Interviewer: The target is a RelE/ParE family toxin from a type II toxin-antitoxin system of an unclassified Sulfuricurvum, possibly just one domain of it: MKIKFDPEFLYLLTEQIEVIALDKPKAAKAFKQEFFEKCRSLGEMPYRCRKSIYYDDNNVRDMIYKGYTVVYVIREDEIVILSLINHQNFNSGSIEL

The starting binder is an antibody Fv: VH: QVQLQQSGPGLVKPSGTLSLTCAVSGASISDDLGWSWVRQSPGRGLEWIGGILVFGITTYSPSLKSRVTMSVDQPKNQFSLHLTSVTAADTAVYYCARILGGEDYWGQGTLVTVSS VL: DIQLTQSPSSLSVSVGDRVTITCRASQAIRKSLAWYQQKPGKAPKLLLYAASNLQSGVPSRFSGSGSGTDFTLTISSLQPEDFATYYCQHSLLRSFFGGGTKVEIK

Computed backbone of the complex, before any changes:
């Protein structure tokens, strides 16, 4: 199946890549490559991810990756990556370093 | 080693278009981050003009957005600046640069003078 | 958008002096601030990134601190080659420079 990316998703992903690159440009480059590989993997088994909690449609799925949710829709001949949601679990802890 | 080489005219007439090109060696514009144009008016501070982000997304200084475009020539590994409707206030040294997260690569600088 | 306010705009100092330059961001930017040195006729040179990370090849007399909105560049003992203009910079999607601080000989 073909993978298409909505412009909104690309903008949101770019923002996250830029945040990582502020401290760690090599990690940002690796994150970009790994993230796209995960998105392209959806073409093999489109329904393997759970039904989206954001849409009432069985063809809309959520892929969880590194604290992000990738919302995508399965169509007849393609998958469209619609959005990126920052779903990170982290401790903001009371201890400063 | 990353190197940035600038080219383009140093004299532009008022209301004309300023056009500069930055040739990159030792890195790929499409694979790497932080490609920008920065300028410095004589005796003044640094001003960021715009940048090329991943996936070819461009961002521009709000004060210049209506007059600026940037583009990538991927086969030549070059990126370019176009600033329209120039005035004497646009006279500056223009730098292309890669300046993001510990990265510090600058072109040689081009003095562009806007004069009739 | 983010505005960066540097102070002072200029300093007259002597070799051996401790120099402190401040940069204040109009919004919290965590530690996402860089410091540059520029000498006349040359491109800027990166000194520090992420507020306090010393760039390779930069002398240890340069240090940086701060988080959120208030940031400081310190030169512990000024050397003759340190007379220059210093800029702070923040970048996230768009980039912003401070107005600069000229450090000149007294």
């Amino acid at each position: 199946m073909k993978i298409k990316f909505d412009p909104e998703f690309l903008y949101l992903l770019t923002e996250q890549i830029e945040v990582i690159a502020l401290d760690k440009p090599k990690a940002a480059k690796a994150f970009k490559q790994e993230f796209f590989e995960k998105c392209r993997s959806l073409g093999e088994m489109p329904y393997r991810c759970r039904k989206s909690i954001y849409y009432d449609d069985n063809n809309v799925r959520d892929m969880i990756y590194k604290g992000y949710t990738v919302v995508y829709v399965i169509r007849e001949d393609e998958i469209v990556i619609l959005s990126l949601i920052n779903h990170q679990n982290f401790n903001s802890g009371s201890i400063e370093l | 080693q990353v190197q940035l080489q600038q080219s383009g005219p140093g004299l532009v007439k008022p209301s004309g278009t300023l056009s500069l090109t930055c040739a990159v060696s030792g890195a790929s514009i499409s694979d790497d981050l932080g490609w920008s144009w920065v300028r410095q008016s004589p005796g003044r501070g640094l001003e960021w003009i715009g940048g090329i982000l991943v996936f070819g997304i461009t961002t521009y200084s709000p004060s210049l957005k209506s007059r600026v475009t940037m583009s990538v020539d991927q086969p030549k590994n070059q990126f370019s600046l176009h600033l329209t409707s120039v005035t004497a206030a646009d006279t500056a040294v223009y730098y292309c640069a890669r300046i993001l997260g510990g990265e510090d690569y600058w072109g040689q600088g081009t003095l562009v003078t806007v004069s009739s | 958008d983010i505005q960066l306010t540097q102070s002072p705009s200029s300093l007259s100092v002597s070799v051996g002096d401790r120099v402190t330059i401040t940069c204040r961001a109009s919004q919290a930017i965590r530690k996402s601030l860089a410091w540059y040195q520029q000498k006349p006729g040359k491109a800027p040179k990166l000194l520090l990134y992420a507020a306090s990370n010393l760039q390779s090849g930069v002398p240890s007399r340069f240090s940086g601190s701060g988080s959120g909105t208030d940031f400081t560049l310190t030169i512990s003992s000024l050397q003759p080659e340190d007379f220059a203009t210093y800029y702070c910079q923040h970048s996230l999607l768009r980039s912003f420079f401070g107005g600069g601080t000229k450090v000149e000989i007294k």

How does it sit?

Designer: Every structure and outcome here is computed, so real binding may differ. Numbering is sequential along each chain. HC and LC mark the binder's heavy and light chains, and unmarked residues are the target's.

The Fv covers a mostly helical surface. HC F55 lies against L10, L13 and F36, with HC L33, HC L53, HC V54 and HC I57 making further nonpolar contacts. HC D32 forms a salt bridge with K29, and the light chain meets E15, E18, V19 and L22.

Interviewer: What happens with LC L93D? That CDR-L3 leucine rests against E15 and E18.

Designer: The variant ranks lower than the start, and its placement is uncertain. Aspartate probably loses nonpolar contact while bringing negative charge toward two glutamates.

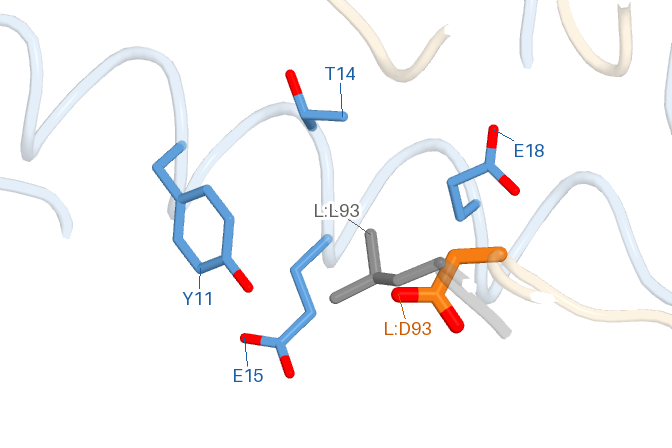
LC L93D on the earlier pose near target Y11, T14, E15 and E18, with old side chains gray, new ones orange and target residues blue. Dashes in these pictures mark polar contacts in a single prediction; only those that persist from model to model count as bonds in the text.

Interviewer: What about HC L33V/HC V54N/HC F55M/HC E103W? In order, the old residues touch I17; T14 and K32; L10, L13 and F36; and P25.

Designer: It is a poorer predicted binder, with no reliable pose. Shrinking one hydrophobic side chain, making another polar and removing an aromatic ring may loosen the fit, but no single swap can be blamed.

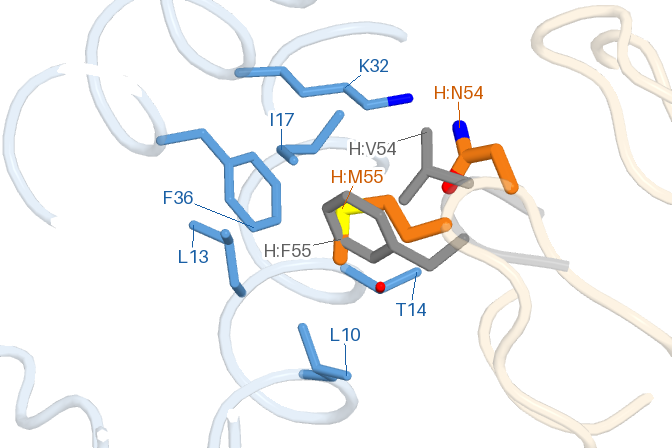
HC F55M/HC V54N with target L10, L13, T14, I17, K32 and F36.

Interviewer: And HC V54L/LC Y49R/LC N53R? The valine meets T14 and K32, the framework tyrosine grazes L22 and D23, and the CDR-L2 asparagine has no lasting contact.

Designer: This ranks higher and becomes the running best. HC L54 reaches I17 and K32, LC R53 forms a salt bridge with D23, and LC R49 only brushes L22. HC L100 loses A21. Longer hydrophobic reach and charge pairing could both help, though their shares are unknown.

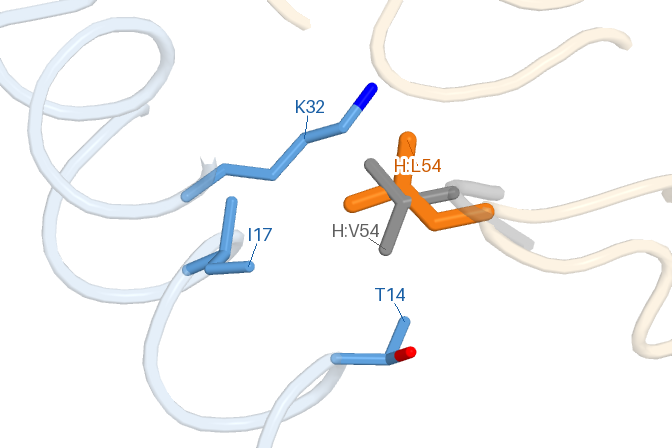
HC V54L with target T14, I17 and K32.

Interviewer: Take HC D31S/HC L54P/HC F55D/LC L93S. The aspartate skims K32, HC L54 and HC F55 hold the contacts you described, and LC L93 touches Y11, T14 and E15, its backbone hydrogen-bonding to E18.

Designer: The variant ranks far lower and cannot be placed reliably. Three large hydrophobic side chains go at once. Aspartate likely suits the patch around F36 poorly, and proline may distort CDR-H2.

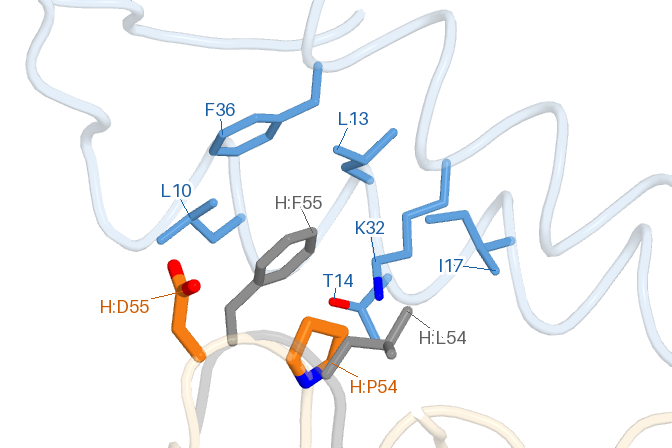
HC F55D/HC L54P on the earlier pose, with target L10, L13, I17, K32 and F36.

Interviewer: What does LC S32W do? This CDR-L1 serine now only grazes L22.

Designer: It is predicted to stabilize the complex and is carried forward. Tryptophan lies against L22 and D23, and LC L92 regains E18. The broad ring probably covers surface that serine is too small to reach.

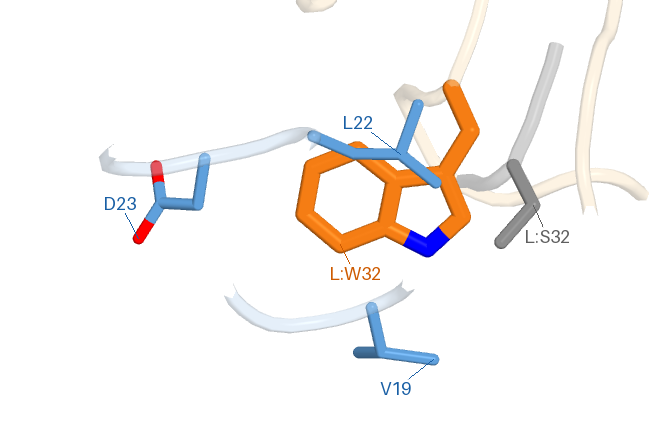
LC S32W with target V19, L22 and D23.

Interviewer: How about HC R98K? The CDR-H3 arginine sits close to K29, another positive charge.

Designer: That ranks lower. Lysine makes no lasting target contact. HC L54 trades I17 for T14 and HC F55 loses L13, although HC I57 gains P7. Arginine may help support the loops in a way lysine cannot.

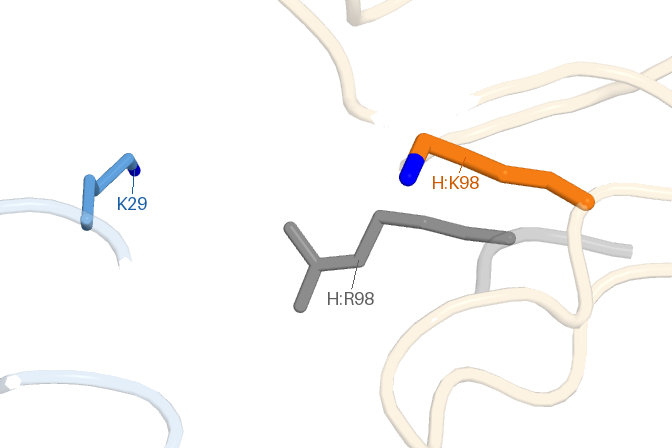
HC R98K with target K29.

Interviewer: Also in CDR-H3, HC L100 lies against P25 and K29. What about HC L100K?

Designer: The swap is predicted to destabilize the complex. Both contacts vanish with nothing in their place. In this pose, lysine may be pushed away by the like charge of K29.

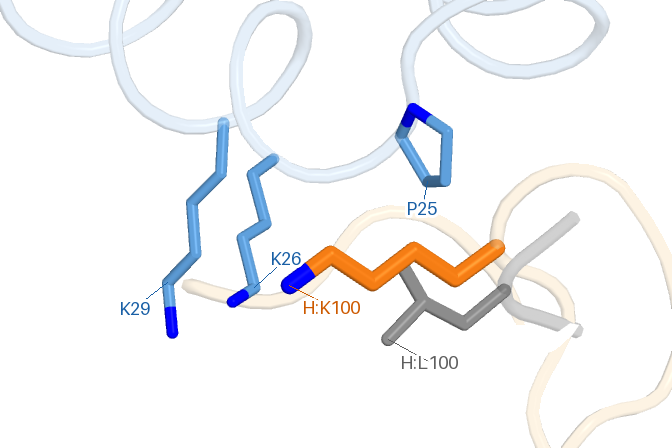
HC L100K with target P25, K26 and K29.

Interviewer: Consider HC D31L/HC L54V/HC I99V/LC L93E. The backbone of HC D31 hydrogen-bonds to K32, HC L54 touches I17 and K32, HC I99 has no consistent contact, and LC L93 meets Y11 and E15.

Designer: It is a much poorer predicted binder, with no dependable pose. Glutamate near E15 could be repelled, as aspartate may be at that position, and valine gives up leucine's reach. The four effects cannot be separated.

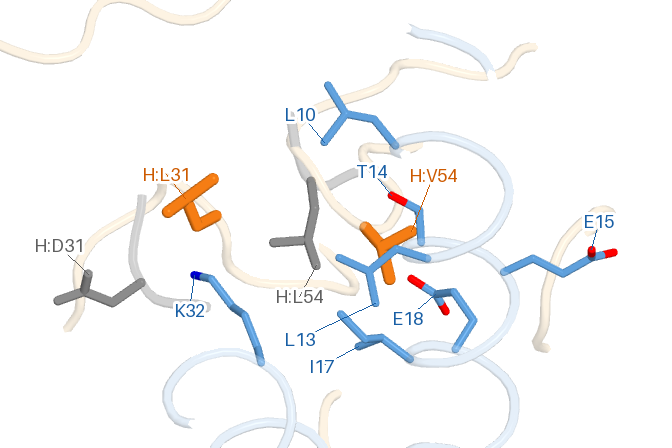
HC L54V/HC D31L on the earlier pose, with target T14, I17 and K32.

Interviewer: And HC L53D/HC F55Y/LC S91N? The leucine touches T14, the phenylalanine covers L10, L13 and F36, and the serine brushes L22.

Designer: The rank is about the same, so the running best stays. Tyrosine keeps the ring's contacts and adds hydrogen bonds to T14 and the L10 backbone, while the other two new residues make no lasting contact. The pose shifts, and LC R30 pairs with E15, but hydrophobic contacts to Y11, V19 and L22 are lost. Gains and losses may cancel.

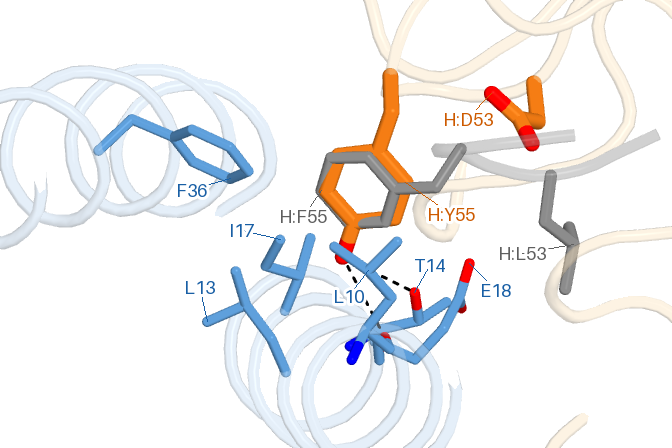
HC F55Y/HC L53D with target L10, L13, T14 and F36.

Interviewer: What comes of LC L92F? That CDR-L3 leucine rests against E18 and V19.

Designer: Predicted binding hardly changes, and the swap is not kept. In a shifted pose, phenylalanine spans Y11, T14, E15 and E18. HC L54 and HC F55 gain contacts, while HC L53, HC I57 and LC W32 lose some. The larger ring seems to redistribute contact without a net benefit.

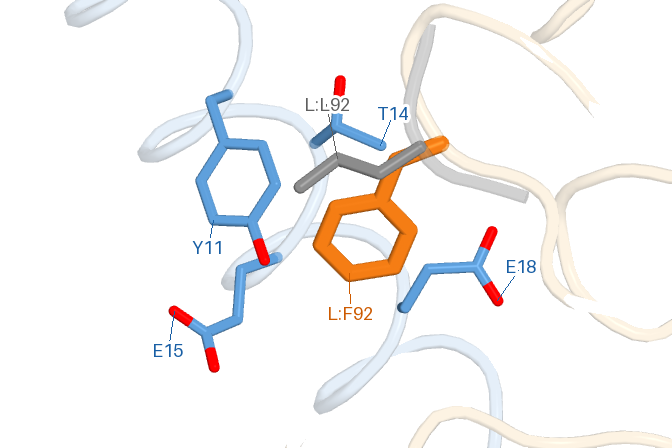
LC L92F with target Y11, T14, E15 and E18, the old binder laid onto the new pose.

Interviewer: What about HC L53V/HC R98S/LC R53G/LC S91R? HC L53 touches T14, HC R98 is near K29, LC R53 has a salt bridge and a hydrogen bond with D23, and LC S91 grazes L22.

Designer: This ranks far lower, with no trustworthy placement. Glycine cannot form that salt bridge, and HC R98 tolerates even lysine poorly. Either loss could matter, as could crowding by the new arginine.

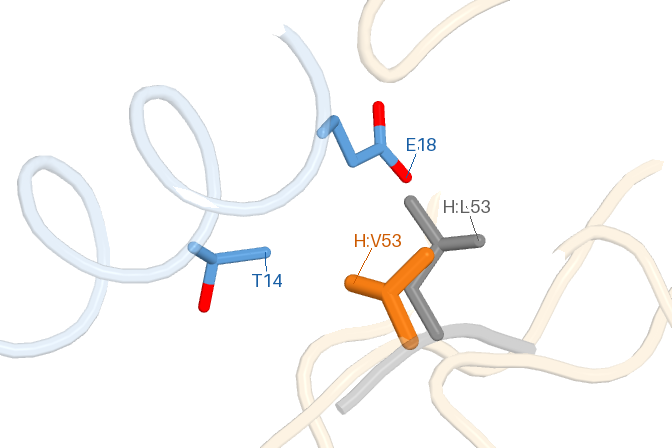
HC L53V with target T14 and E18.

Interviewer: HC I57, in CDR-H2, contacts L10 and Y11. How does HC I57P fare?

Designer: It makes a poorer predicted binder. Proline keeps only Y11, while LC L92 loses V19 and LC L93 loses E15. Its short ring and constrained backbone probably alter how the Fv sits.

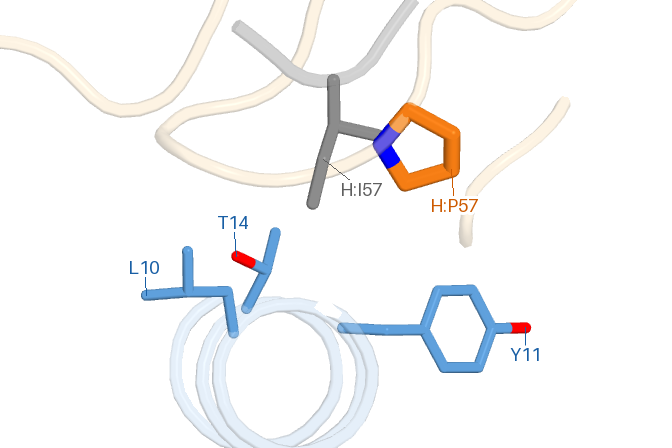
HC I57P with target L10, Y11 and T14.

Interviewer: And HC L33Y, where the CDR-H1 leucine touches I17?

Designer: The variant ranks higher and is the new running best. Tyrosine contacts I17, E18 and K32 and hydrogen-bonds to E18. The pose shifts: HC L54 adds L13 and T14 and HC F55 adds F5, while HC L53 loses T14, HC I57 loses Y11 and LC W32 loses L22. A ring with a polar tip likely suits this border between hydrophobic and charged residues.

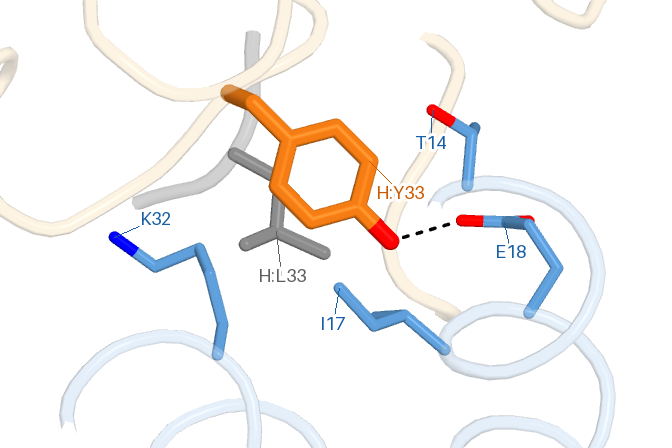
HC L33Y with target T14, I17, E18 and K32, the old binder laid onto the new pose.

Interviewer: Take HC D31G/HC L54R/HC G101S. The backbones of HC D31 and HC G101 hydrogen-bond to K32 and E18 respectively, and HC L54 meets L13, T14, I17 and K32.

Designer: It is predicted to destabilize the complex greatly, leaving the pose unresolved. Arginine would put positive charge on a hydrophobic patch beside K32. The other swaps might also reshape the backbone that makes those hydrogen bonds.

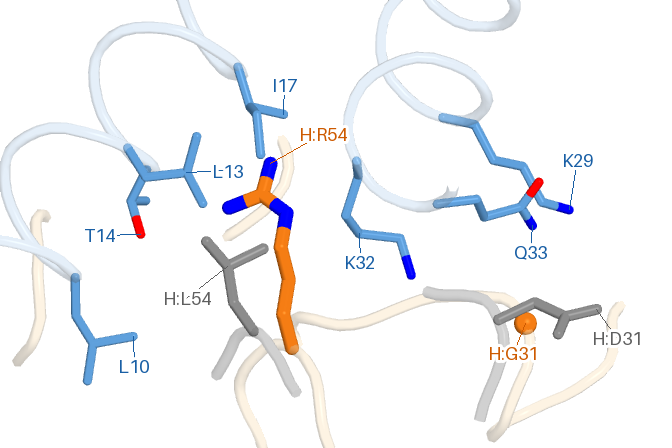
HC L54R/HC D31G on the earlier pose, with target L13, T14, I17 and K32.

Interviewer: HC L100 now rests against E18. What does HC L100K do here?

Designer: It ranks lower again. Lysine finds no lasting partner, and HC Y33 no longer lies against E18. An opposite charge nearby apparently does not guarantee a salt bridge.

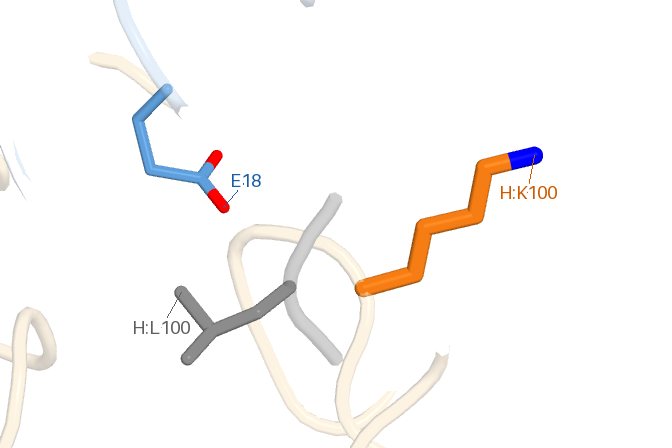
HC L100K with target E18.

Interviewer: What about HC L53E/HC L100K/LC K31I/LC L92M? HC L53 has no consistent contact, HC L100 touches E18, LC K31 skims L22, and LC L92 meets Y11, T14 and E15.

Designer: Together they give a better predicted binder, which becomes the running best. HC K100 lies against T14 and E18, and LC M92 adds E18 to leucine's contacts. HC E53 and LC I31 make no lasting contact. LC R49 gains a hydrogen bond to the L22 backbone, while HC I57 loses F5. Since HC L100K ranks lower alone, its companions may accommodate it or outweigh its cost. The contacts do not settle which.

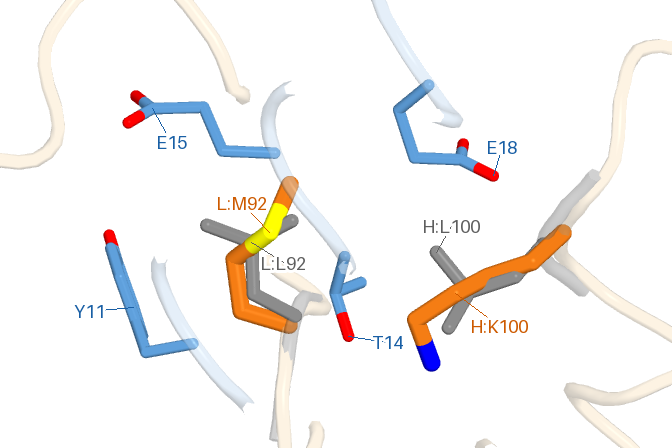
LC L92M/HC L100K with target Y11, T14, E15 and E18.

Interviewer: Which design is best overall?

Designer: That last variant. It carries HC L33Y/HC L53E/HC V54L/HC L100K and LC K31I/LC S32W/LC Y49R/LC N53R/LC L92M, ranks far higher than the start and has a confidently predicted interface: VH: QVQLQQSGPGLVKPSGTLSLTCAVSGASISDDYGWSWVRQSPGRGLEWIGGIELFGITTYSPSLKSRVTMSVDQPKNQFSLHLTSVTAADTAVYYCARIKGGEDYWGQGTLVTVSS VL: DIQLTQSPSSLSVSVGDRVTITCRASQAIRIWLAWYQQKPGKAPKLLLRAASRLQSGVPSRFSGSGSGTDFTLTISSLQPEDFATYYCQHSMLRSFFGGGTKVEIK

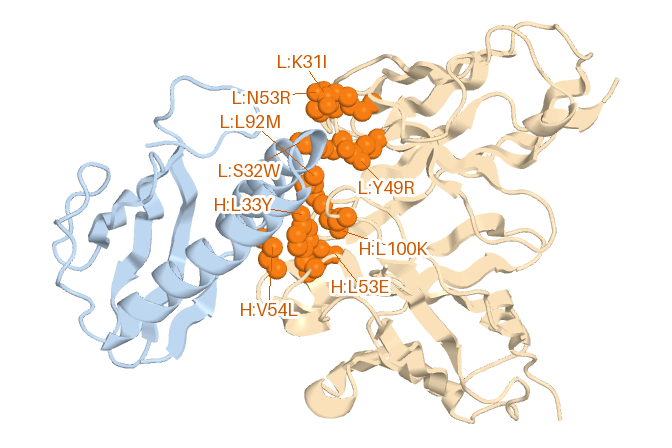
The final complex, with the target pale blue, the binder pale orange and side chains that differ from the start as orange spheres.

Interviewer: What does this target want from a binder?

Designer: The predictions favor hydrophobic coverage with polar partners around it. HC F55 supplies a ring for F5, L10, L13 and F36, HC L54 spans L13, T14, I17 and K32, and HC I57 meets L10. Nonpolar LC M92 and LC L93 cover the stretch around Y11.

The clearest single gains come from large aromatics that can hydrogen-bond: HC Y33 at I17 and E18, and LC W32, which ends up against E15, E18 and V19. Salt bridges join HC D32 to K29, LC R30 to E15 and LC R53 to D23, while the backbones of HC D31 and HC G101 bond to K32 and E18.

The predictions disfavor acid at LC 93, proline at HC 57, replacing HC R98, and lysine at HC 100 on its own. They also argue against small or charged residues at HC 54 and HC 55, though that evidence comes only from combined swaps.